User: Which surface of the bacterial large ribosomal subunit protein uL1 does this 65-residue minibinder cover?

Target sequence: MGESNCFKKDSLLPQNYMERSKKYRAVAEKIDKNKIYSLEEAVNLMKENKLAKFDESVEVHIKTNIDPKKGDQQIRGIVDLPHGTGKSKLIAVITSTHAKDAKEAGADVVGGEELIEKIKSGKAFSGKDKFDILIATPEMMPKLAPVAKILGPKGLMPNPKTETVTTKIKETVAALKKGKAAFKNDDGGNVHQIVGKISFEDAKLNENIKTFVSSLEKSKPSGLKGKLISGINICSTMGVGIRISL

Starting binder: SGRWVFRLTKNITVILYRFKDGTWLLRIEWDGVPMDFDWAEADHVFARYLMEFIRALVEEDRREQ

The predicted pose of the binder on its target:
Amino acid sequence: MGESNCFKKDSLLPQNYMERSKKYRAVAEKIDKNKIYSLEEAVNLMKENKLAKFDESVEVHIKTNIDPKKGDQQIRGIVDLPHGTGKSKLIAVITSTHAKDAKEAGADVVGGEELIEKIKSGKAFSGKDKFDILIATPEMMPKLAPVAKILGPKGLMPNPKTETVTTKIKETVAALKKGKAAFKNDDGGNVHQIVGKISFEDAKLNENIKTFVSSLEKSKPSGLKGKLISGINICSTMGVGIRISL
Amino acid sequence: SGRWVFRLTKNITVILYRFKDGTWLLRIEWDGVPMDFDWAEADHVFARYLMEFIRALVEEDRREQ
Repeated sequence: MGESNCFKKDSLLPQNYMERSKKYRAVAEKIDKNKIYSLEEAVNLMKENKLAKFDESVEVHIKTNIDPKKGDQQIRGIVDLPHGTGKSKLIAVITSTHAKDAKEAGADVVGGEELIEKIKSGKAFSGKDKFDILIATPEMMPKLAPVAKILGPKGLMPNPKTETVTTKIKETVAALKKGKAAFKNDDGGNVHQIVGKISFEDAKLNENIKTFVSSLEKSKPSGLKGKLISGINICSTMGVGIRISL
Repeated sequence: SGRWVFRLTKNITVILYRFKDGTWLLRIEWDGVPMDFDWAEADHVFARYLMEFIRALVEEDRREQ
């Protein structure tokens, strides 16, 4: 749950769920919730009204018109963000045949059946064996069955569409380290994606955001008639959501 | 296009979709935990290992009783 809650704050939070700081409420009053800002205006406004002392992540939240209950209306895709996300990803590779390639490409954890055992025992999610992304070569797929109930809910199960089941280990690890990101819809039909840090130059954030939205449009599921995207919001980790139009 | 449902055990249901663009989607529900896999029809290697994965899931379900 590392996602920004800007949609959640606007629509789903109980009245007594949490108190907002004075600073947050003051920024919220400056941002017109009924206005759709240009991307350039929104990025500038977000930076002018920074709330946190640390370098916050910038997220894009897309409301879509899909029916997430229908299998032919699932969104799953990959984007190469031209300027990366500013966050280093911990990559684990499970393979019996490509361990050397994985290590050479810079994977943070490499293993075969022994790594699967660490996942099964719960030891693989902490310390030096922790990871954000799991890649597997295809022959290892059947061996993941004992840990499927652990990997599935965490969103870590490898999948060919996100290129996390592949024999092209060097290419895949390099792309993920560079800024390749996978995206998918949530249960409400929304898509959430980190697109950089608030310290990024405006032009870099603008390009990343435009690239992500373009990639999402290209991922329109075959089962959906009509317009895919109904709303776009950007926000920083602690910031107020800003509705945009590209 | 098509849609098929297979109840492999009382705890495991598999739903297979075939789309006109030549892709497959397989949803596996095990004790209410869904897992989705999508692949191109031509990816016979992944399809084979996915079938082995499903067989292994059934064996795991049997062990857990």

Advisor: It covers a largely nonpolar helical patch from target Pro138 to Pro153, the adjoining loop from Met157 to Lys161, and a polar region around Gly71. The binder's helix lies mainly on the helical patch, while its strands reach the loops. Every structure and outcome here is computed, and none comes from measurement.

User: What does Met35Phe + Asp36Glu + Phe37Trp do to the binder?

Advisor: It is predicted to destabilize the complex, so the start remains the running best. Binder Trp37 keeps target Met141 but trades Met157, now reached by binder Phe35, for Asn159 and Pro160. The salt bridge to target Arg76 passes from binder Asp38 to Glu36. These exchanges may fit less well, though no single mutation can be blamed.

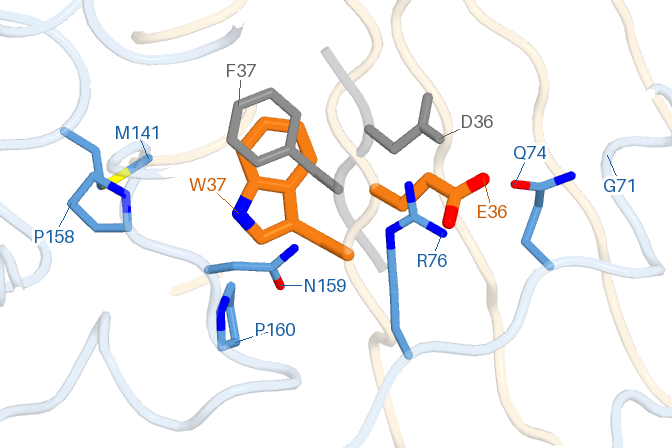
Phe37Trp and Asp36Glu near target Arg76, Met141 and Asn159, with old side chains gray, new ones orange and target residues blue. Here and below, any dashes link polar atoms that lie close in one sampled model; the text counts only contacts that most of the models share.

User: How about Arg27Met + Phe46Tyr + Ala56Leu?

Advisor: That is a large predicted loss. Binder Tyr46 meets target Pro138 in place of Met141, and binder Phe37 loses target Met157. Leu56 rests against target Pro142, while Met27 gives up a faint contact with target Gln74. The added hydroxyl may be poorly suited to these nonpolar surroundings.

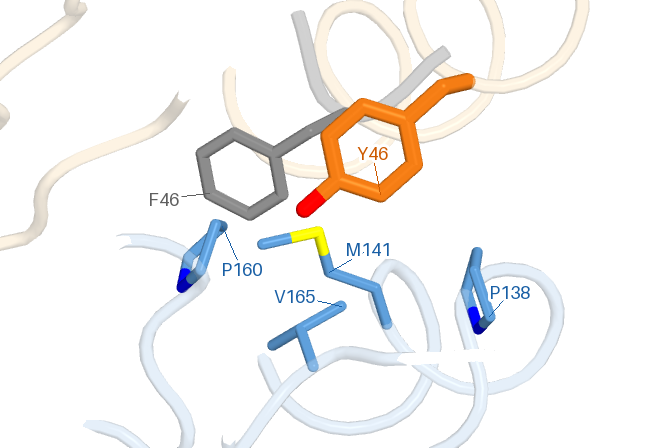
Phe46Tyr among target Pro138, Met141, Pro160 and Val165.

User: And Tyr17Arg + Phe19Ile?

Advisor: The pair is predicted to be neutral and is not kept. Arg17 lies against target Gly71 as the tyrosine does, while Ile19 only grazes target Asp72 and Ser222. Neither aromatic ring seems essential.

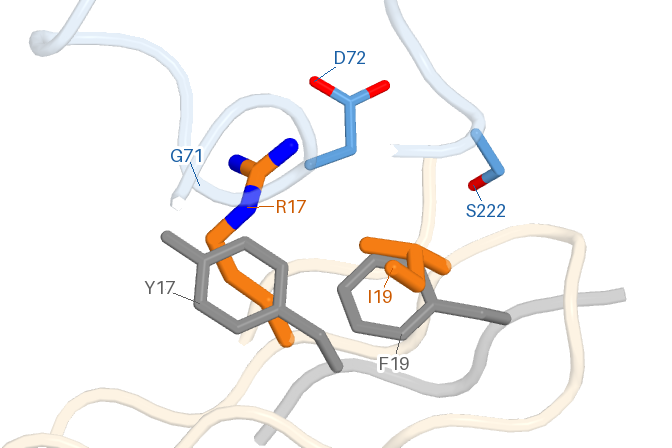
Tyr17Arg and Phe19Ile beside target Gly71, Asp72 and Ser222.

User: What happens with Gly22Arg + Leu25Arg + Leu26Ala?

Advisor: Predicted affinity rises sharply, and this variant becomes the running best. Where binder Leu25 simply touches target Gly71, Arg25 hydrogen-bonds to its backbone, despite the like charge of target Lys161 nearby. Binder Tyr17 also gains a hydrogen bond to that glycine, and binder Arg27 settles against it. A long hydrogen-bond donor plausibly suits this loop. Positions 22 and 26 make no lasting target contact, but could contribute through the fold.

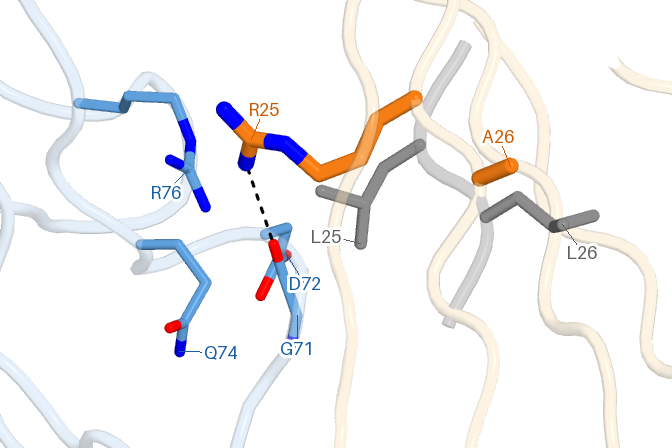
Leu25Arg and Leu26Ala with target Gly71, Asp72, Gln74 and Arg76.

User: On that background, what does Ala56Asp + Glu60Trp do?

Advisor: It ranks far worse. Binder Ala56 grazes target Pro142 and Ala145, and binder Glu60 rests on Ala145 and Pro146, but neither replacement holds a contact. The binder shifts, and its Tyr17 leaves target Gly71 and Asp72. Added charge and bulk may keep the helix from seating.

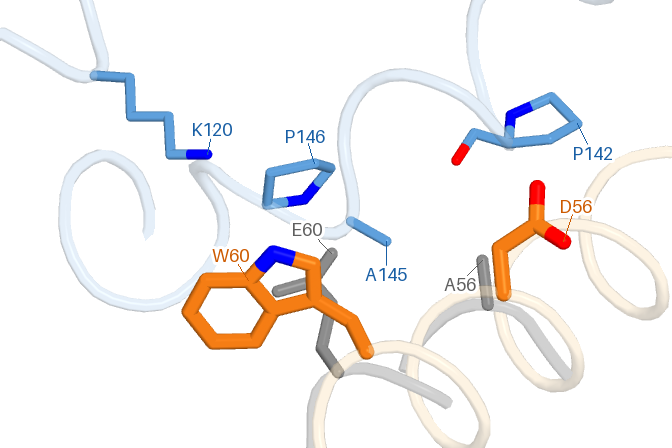
Ala56Asp and Glu60Trp with target Pro142, Ala145 and Pro146.

User: What about Phe37Asn + Tyr49Ile?

Advisor: This is predicted to be strongly deleterious. The binder cannot be placed reliably, so its new contacts are unknown. Removing the rings that cover target Met141 and Met157, and Pro138, Glu139 and Pro142, probably sacrifices important packing.

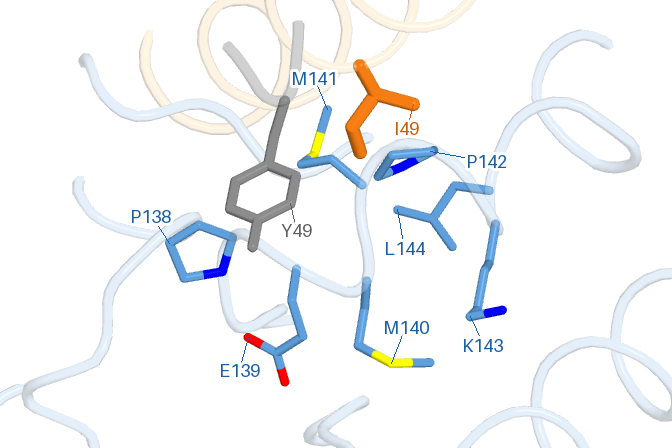
Tyr49Ile, overlaid on the running best's pose, near target Pro138, Glu139 and Pro142.

User: How does Phe19Gln + Arg25Pro + Glu64Asp fare?

Advisor: Predicted affinity falls steeply. Pro25 loses the hydrogen bond to target Gly71, and Gln19 has no stable contact, although Asp64 retains the salt bridge to target Lys149. Packing also rearranges, with binder Met35 and Phe53 leaving target Ala148. Proline lacks a backbone amide hydrogen and may distort the strand.

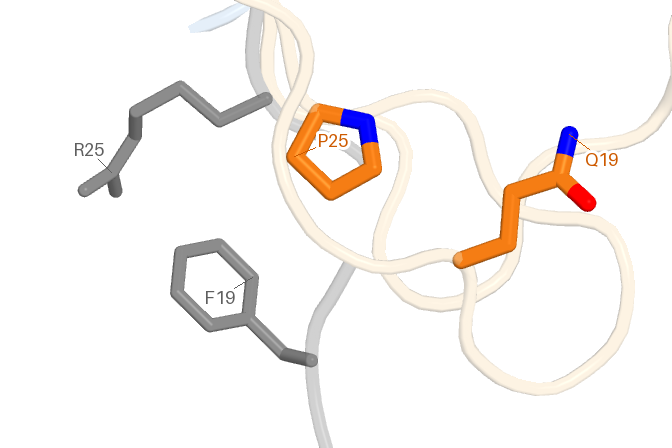
Arg25Pro and Phe19Gln, with the earlier binder overlaid on the new pose.

User: And Phe37Ser + Glu60Asp?

Advisor: A large predicted loss follows, with no dependable binding arrangement. Serine is probably too small and polar to replace a ring against target Met141 and Met157, and the shorter Asp60 might not reach target Ala145 and Pro146.

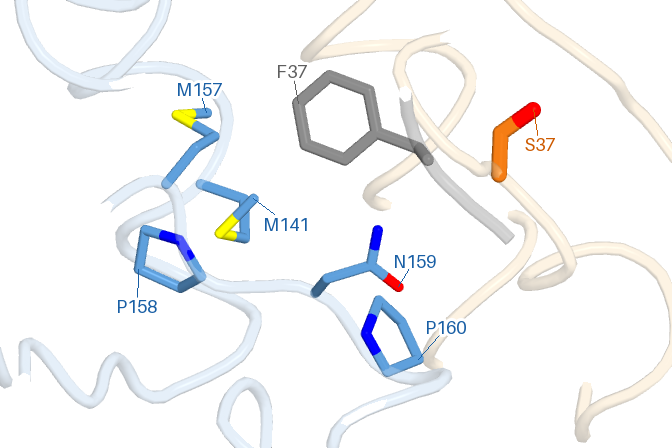
Phe37Ser with target Met141, Met157 and Pro160.

User: What comes of Tyr49Arg + Phe53Leu + Leu57His?

Advisor: The variant ranks far worse, and its placement is too uncertain to read contacts from. All three positions lie on the binder's helix, where Phe53 normally spans target Met141, Pro142, Leu144, Ala145, Ala148 and Met157. Shrinking it while making its neighbors more polar likely undermines the hydrophobic center.

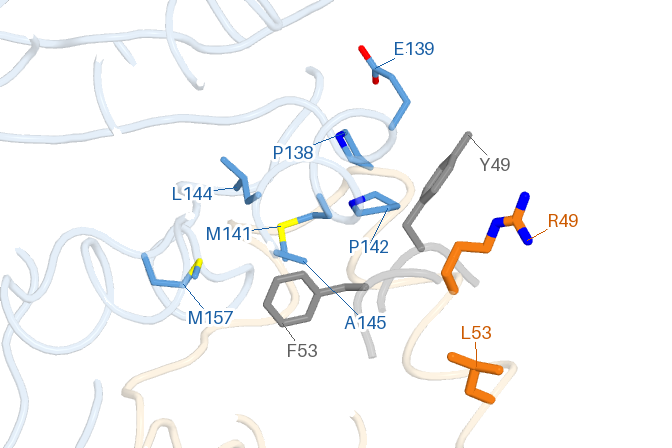
Phe53Leu and Tyr49Arg, overlaid on the running best's pose, near target Pro138, Met141 and Ala145.

User: What about Ser1Gly + Tyr49Glu?

Advisor: Predicted affinity holds about level, so the running best stays. Glu49 keeps target Pro138 and Glu139 but loses Pro142, and position 1 has no regular contact either way. Binder Trp39 and Val45 gain packing on target Pro160 and Pro138, respectively, which may compensate.

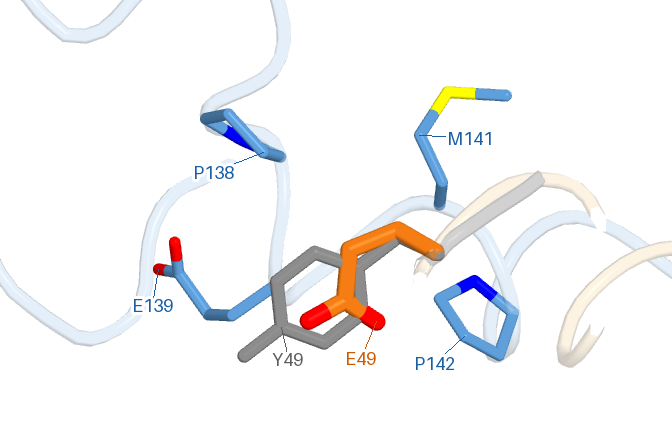
Tyr49Glu beside target Pro138, Glu139 and Pro142.

User: And Asp43Asn + Glu52Lys?

Advisor: It ranks about the same and is set aside. Binder residue 52 touches target Pro142 with either charge, suggesting that its aliphatic stem does the work. Loop residue 43 stays off the target. Binder Tyr17 loses its hydrogen bond to target Gly71 without evident cost.

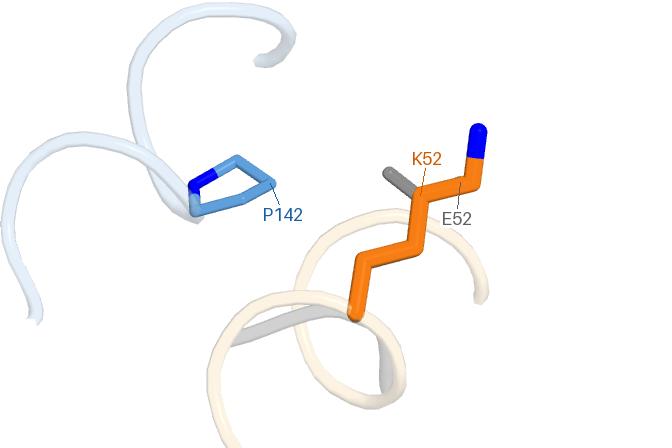
Glu52Lys next to target Pro142.

User: What is the effect of Arg25Leu + Phe37Tyr?

Advisor: It is predicted to destabilize the complex greatly. Leu25 touches target Gly71 without the hydrogen bond, and binder Tyr17 and Arg27 lose contacts with that loop. Tyr37 exchanges target Met157 for Asn159 and Pro160, just as tryptophan does. Either mutation could be costly, and a new salt bridge from binder Asp38 to target Lys161 does not offset them.

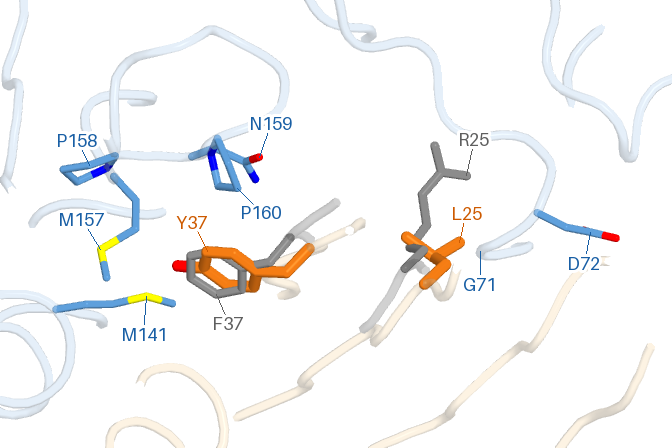
Phe37Tyr and Arg25Leu with target Gly71, Met141, Met157 and Pro160.

User: How does Trp30Tyr + Val45Glu compare?

Advisor: There is no clear predicted change, and neither mutation is carried forward. The smaller ring of Tyr30 still lies against target Lys149, and binder residue 45 only brushes target Pro138 in either form.

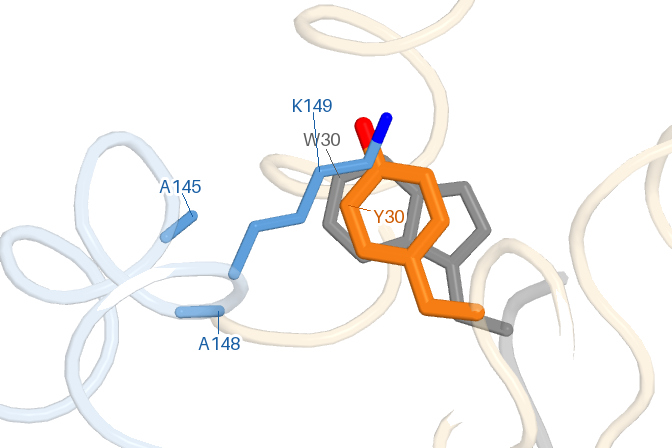
Trp30Tyr near target Ala145, Ala148 and Lys149.

User: What about Asp38Asn + Phe53Val?

Advisor: The predicted loss is large, and no trustworthy pose emerges. Valine is much smaller than phenylalanine and less suited to a helix, so it probably leaves the patch around target Met141 and Ala145 underfilled. Removing the negative charge beside target Lys161 may also matter.

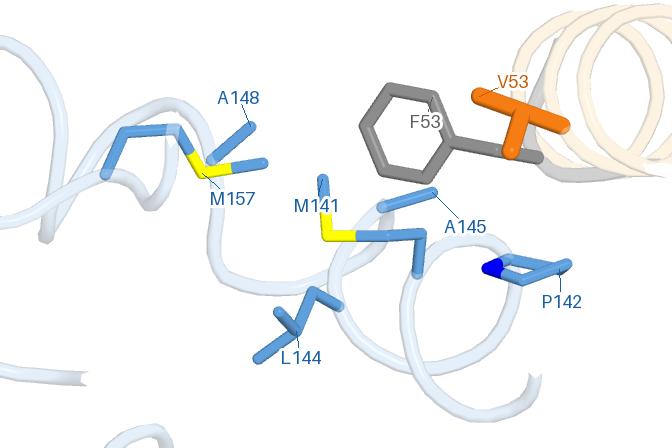
Phe53Val with target Met141, Leu144, Ala145 and Met157.

User: And Val33Glu + Asp38Leu?

Advisor: That ranks far worse. The local contacts do not explain it: Glu33 still skims target Pro153, and Leu38 still meets target Lys161. Elsewhere, binder Tyr17 loses its hold on target Gly71 and Asp72. One possibility is that Asp38 helps balance the nearby positive charges.

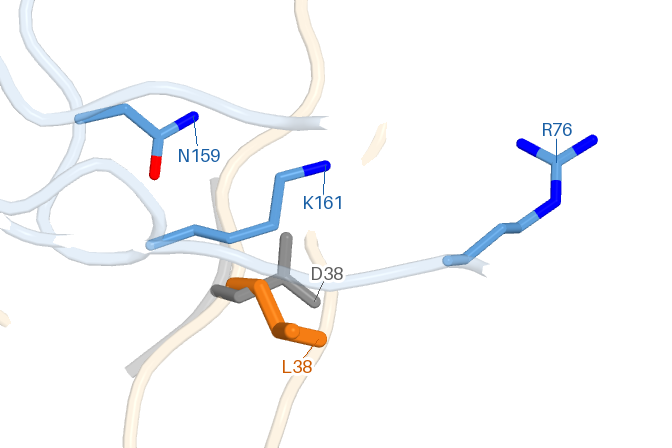
Asp38Leu beside target Arg76, Asn159 and Lys161.

User: What does Phe19Leu + Arg25Asn + Tyr49Arg give?

Advisor: It is predicted to be highly deleterious, leaving the binder's position unresolved. Asn25 may be too short to reach the backbone of target Gly71, and Arg49 may sit poorly on target Pro138 and Pro142. Binder Phe19 has only marginal contacts to lose.

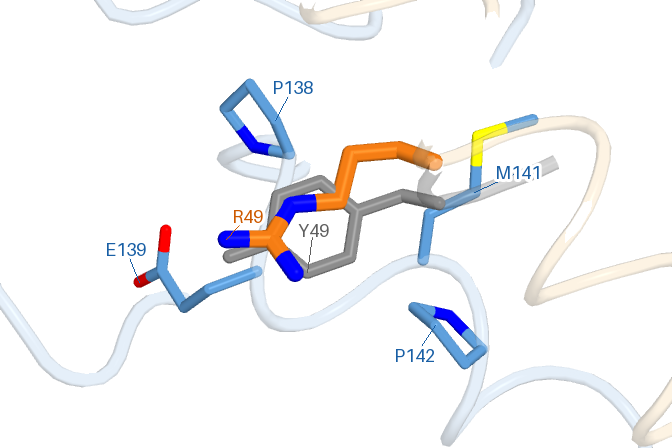
Tyr49Arg with target Pro138, Glu139 and Pro142.

User: How about Arg25Thr + Val33Ser + Phe46Tyr?

Advisor: Predicted affinity falls a long way. Thr25 scarcely reaches target Gly71 and lacks the hydrogen bond, while Ser33 loses a light touch on target Pro153. Tyr46 keeps target Met141, Pro160 and Val165, so the contacts point toward position 25, though burying a hydroxyl could carry its own cost.

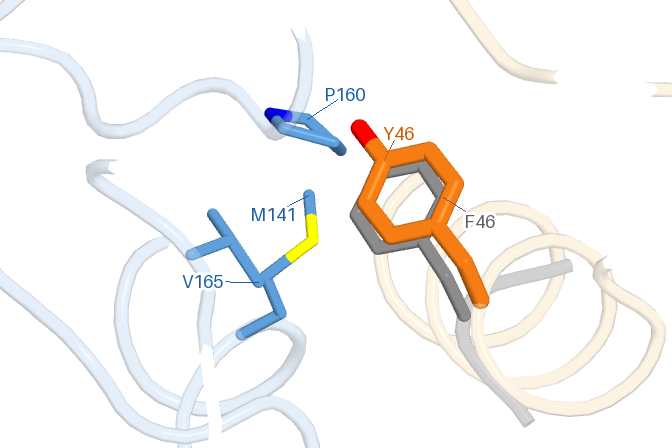
Phe46Tyr against target Met141, Pro160 and Val165.

User: And Ile15Thr + Pro34Ile?

Advisor: This is a predicted gain, and the variant becomes the running best. Neither strand position contacts the target steadily, before or after. Binder Phe19 gains packing on target Asp72, while binder Tyr17 loses its hydrogen bond to target Gly71 and binder Arg27 its packing there. These contacts offer no clear explanation. Replacing proline with isoleucine might regularize the strand that meets target Asn159.

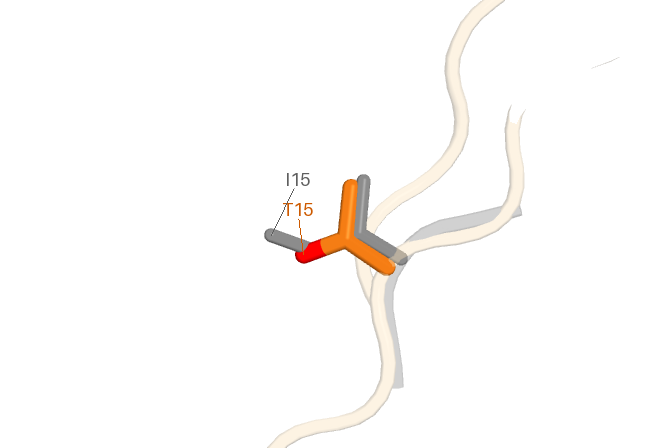
Ile15Thr on the binder, with no target residue close enough to draw.

User: Which design ranks best overall?

Advisor: The one carrying Ile15Thr + Gly22Arg + Leu25Arg + Leu26Ala + Pro34Ile. It ranks far better than the start, and its interface is predicted with confidence.

Final binder: SGRWVFRLTKNITVTLYRFKDRTWRARIEWDGVIMDFDWAEADHVFARYLMEFIRALVEEDRREQ

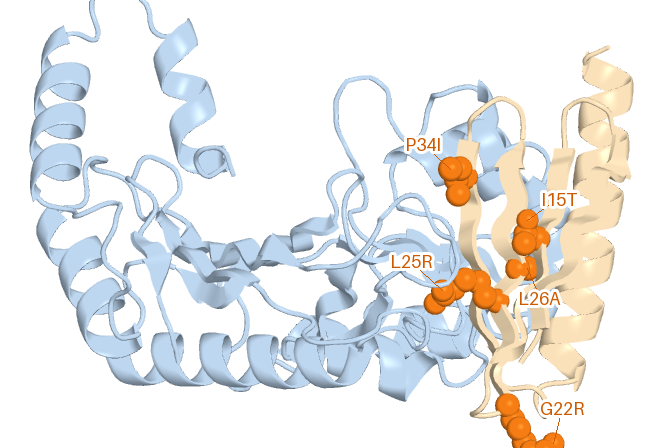
The whole final complex, with the target pale blue, the binder pale orange and side chains that differ from the start as orange spheres.

User: What does this target want from a binder?

Advisor: The predictions favor a nonpolar aromatic center, with binder Phe37, Phe46 and Phe53 gathered around target Met141. Beside it, they favor a long donor, binder Arg25, at the backbone of target Gly71, and an acidic binder Asp38 near target Lys161. The best design also keeps a backbone hydrogen bond from binder Asp36 to target Asn159, and salt bridges from binder Asp31 and Glu64 to target Lys149. Strand positions outside the interface seem to matter too.

Binder positions 17, 30, 45 and 52 tolerate the replacements tried, and 49 accepts glutamate. Because the mutations come in groups, individual effects remain inferences. Still, the predictions argue against shrinking binder Phe37 or Phe53, enlarging Phe37, adding a hydroxyl to Phe37 or Phe46, replacing Arg25, removing the charge of Asp38, or combining charge at 56 with bulk at 60.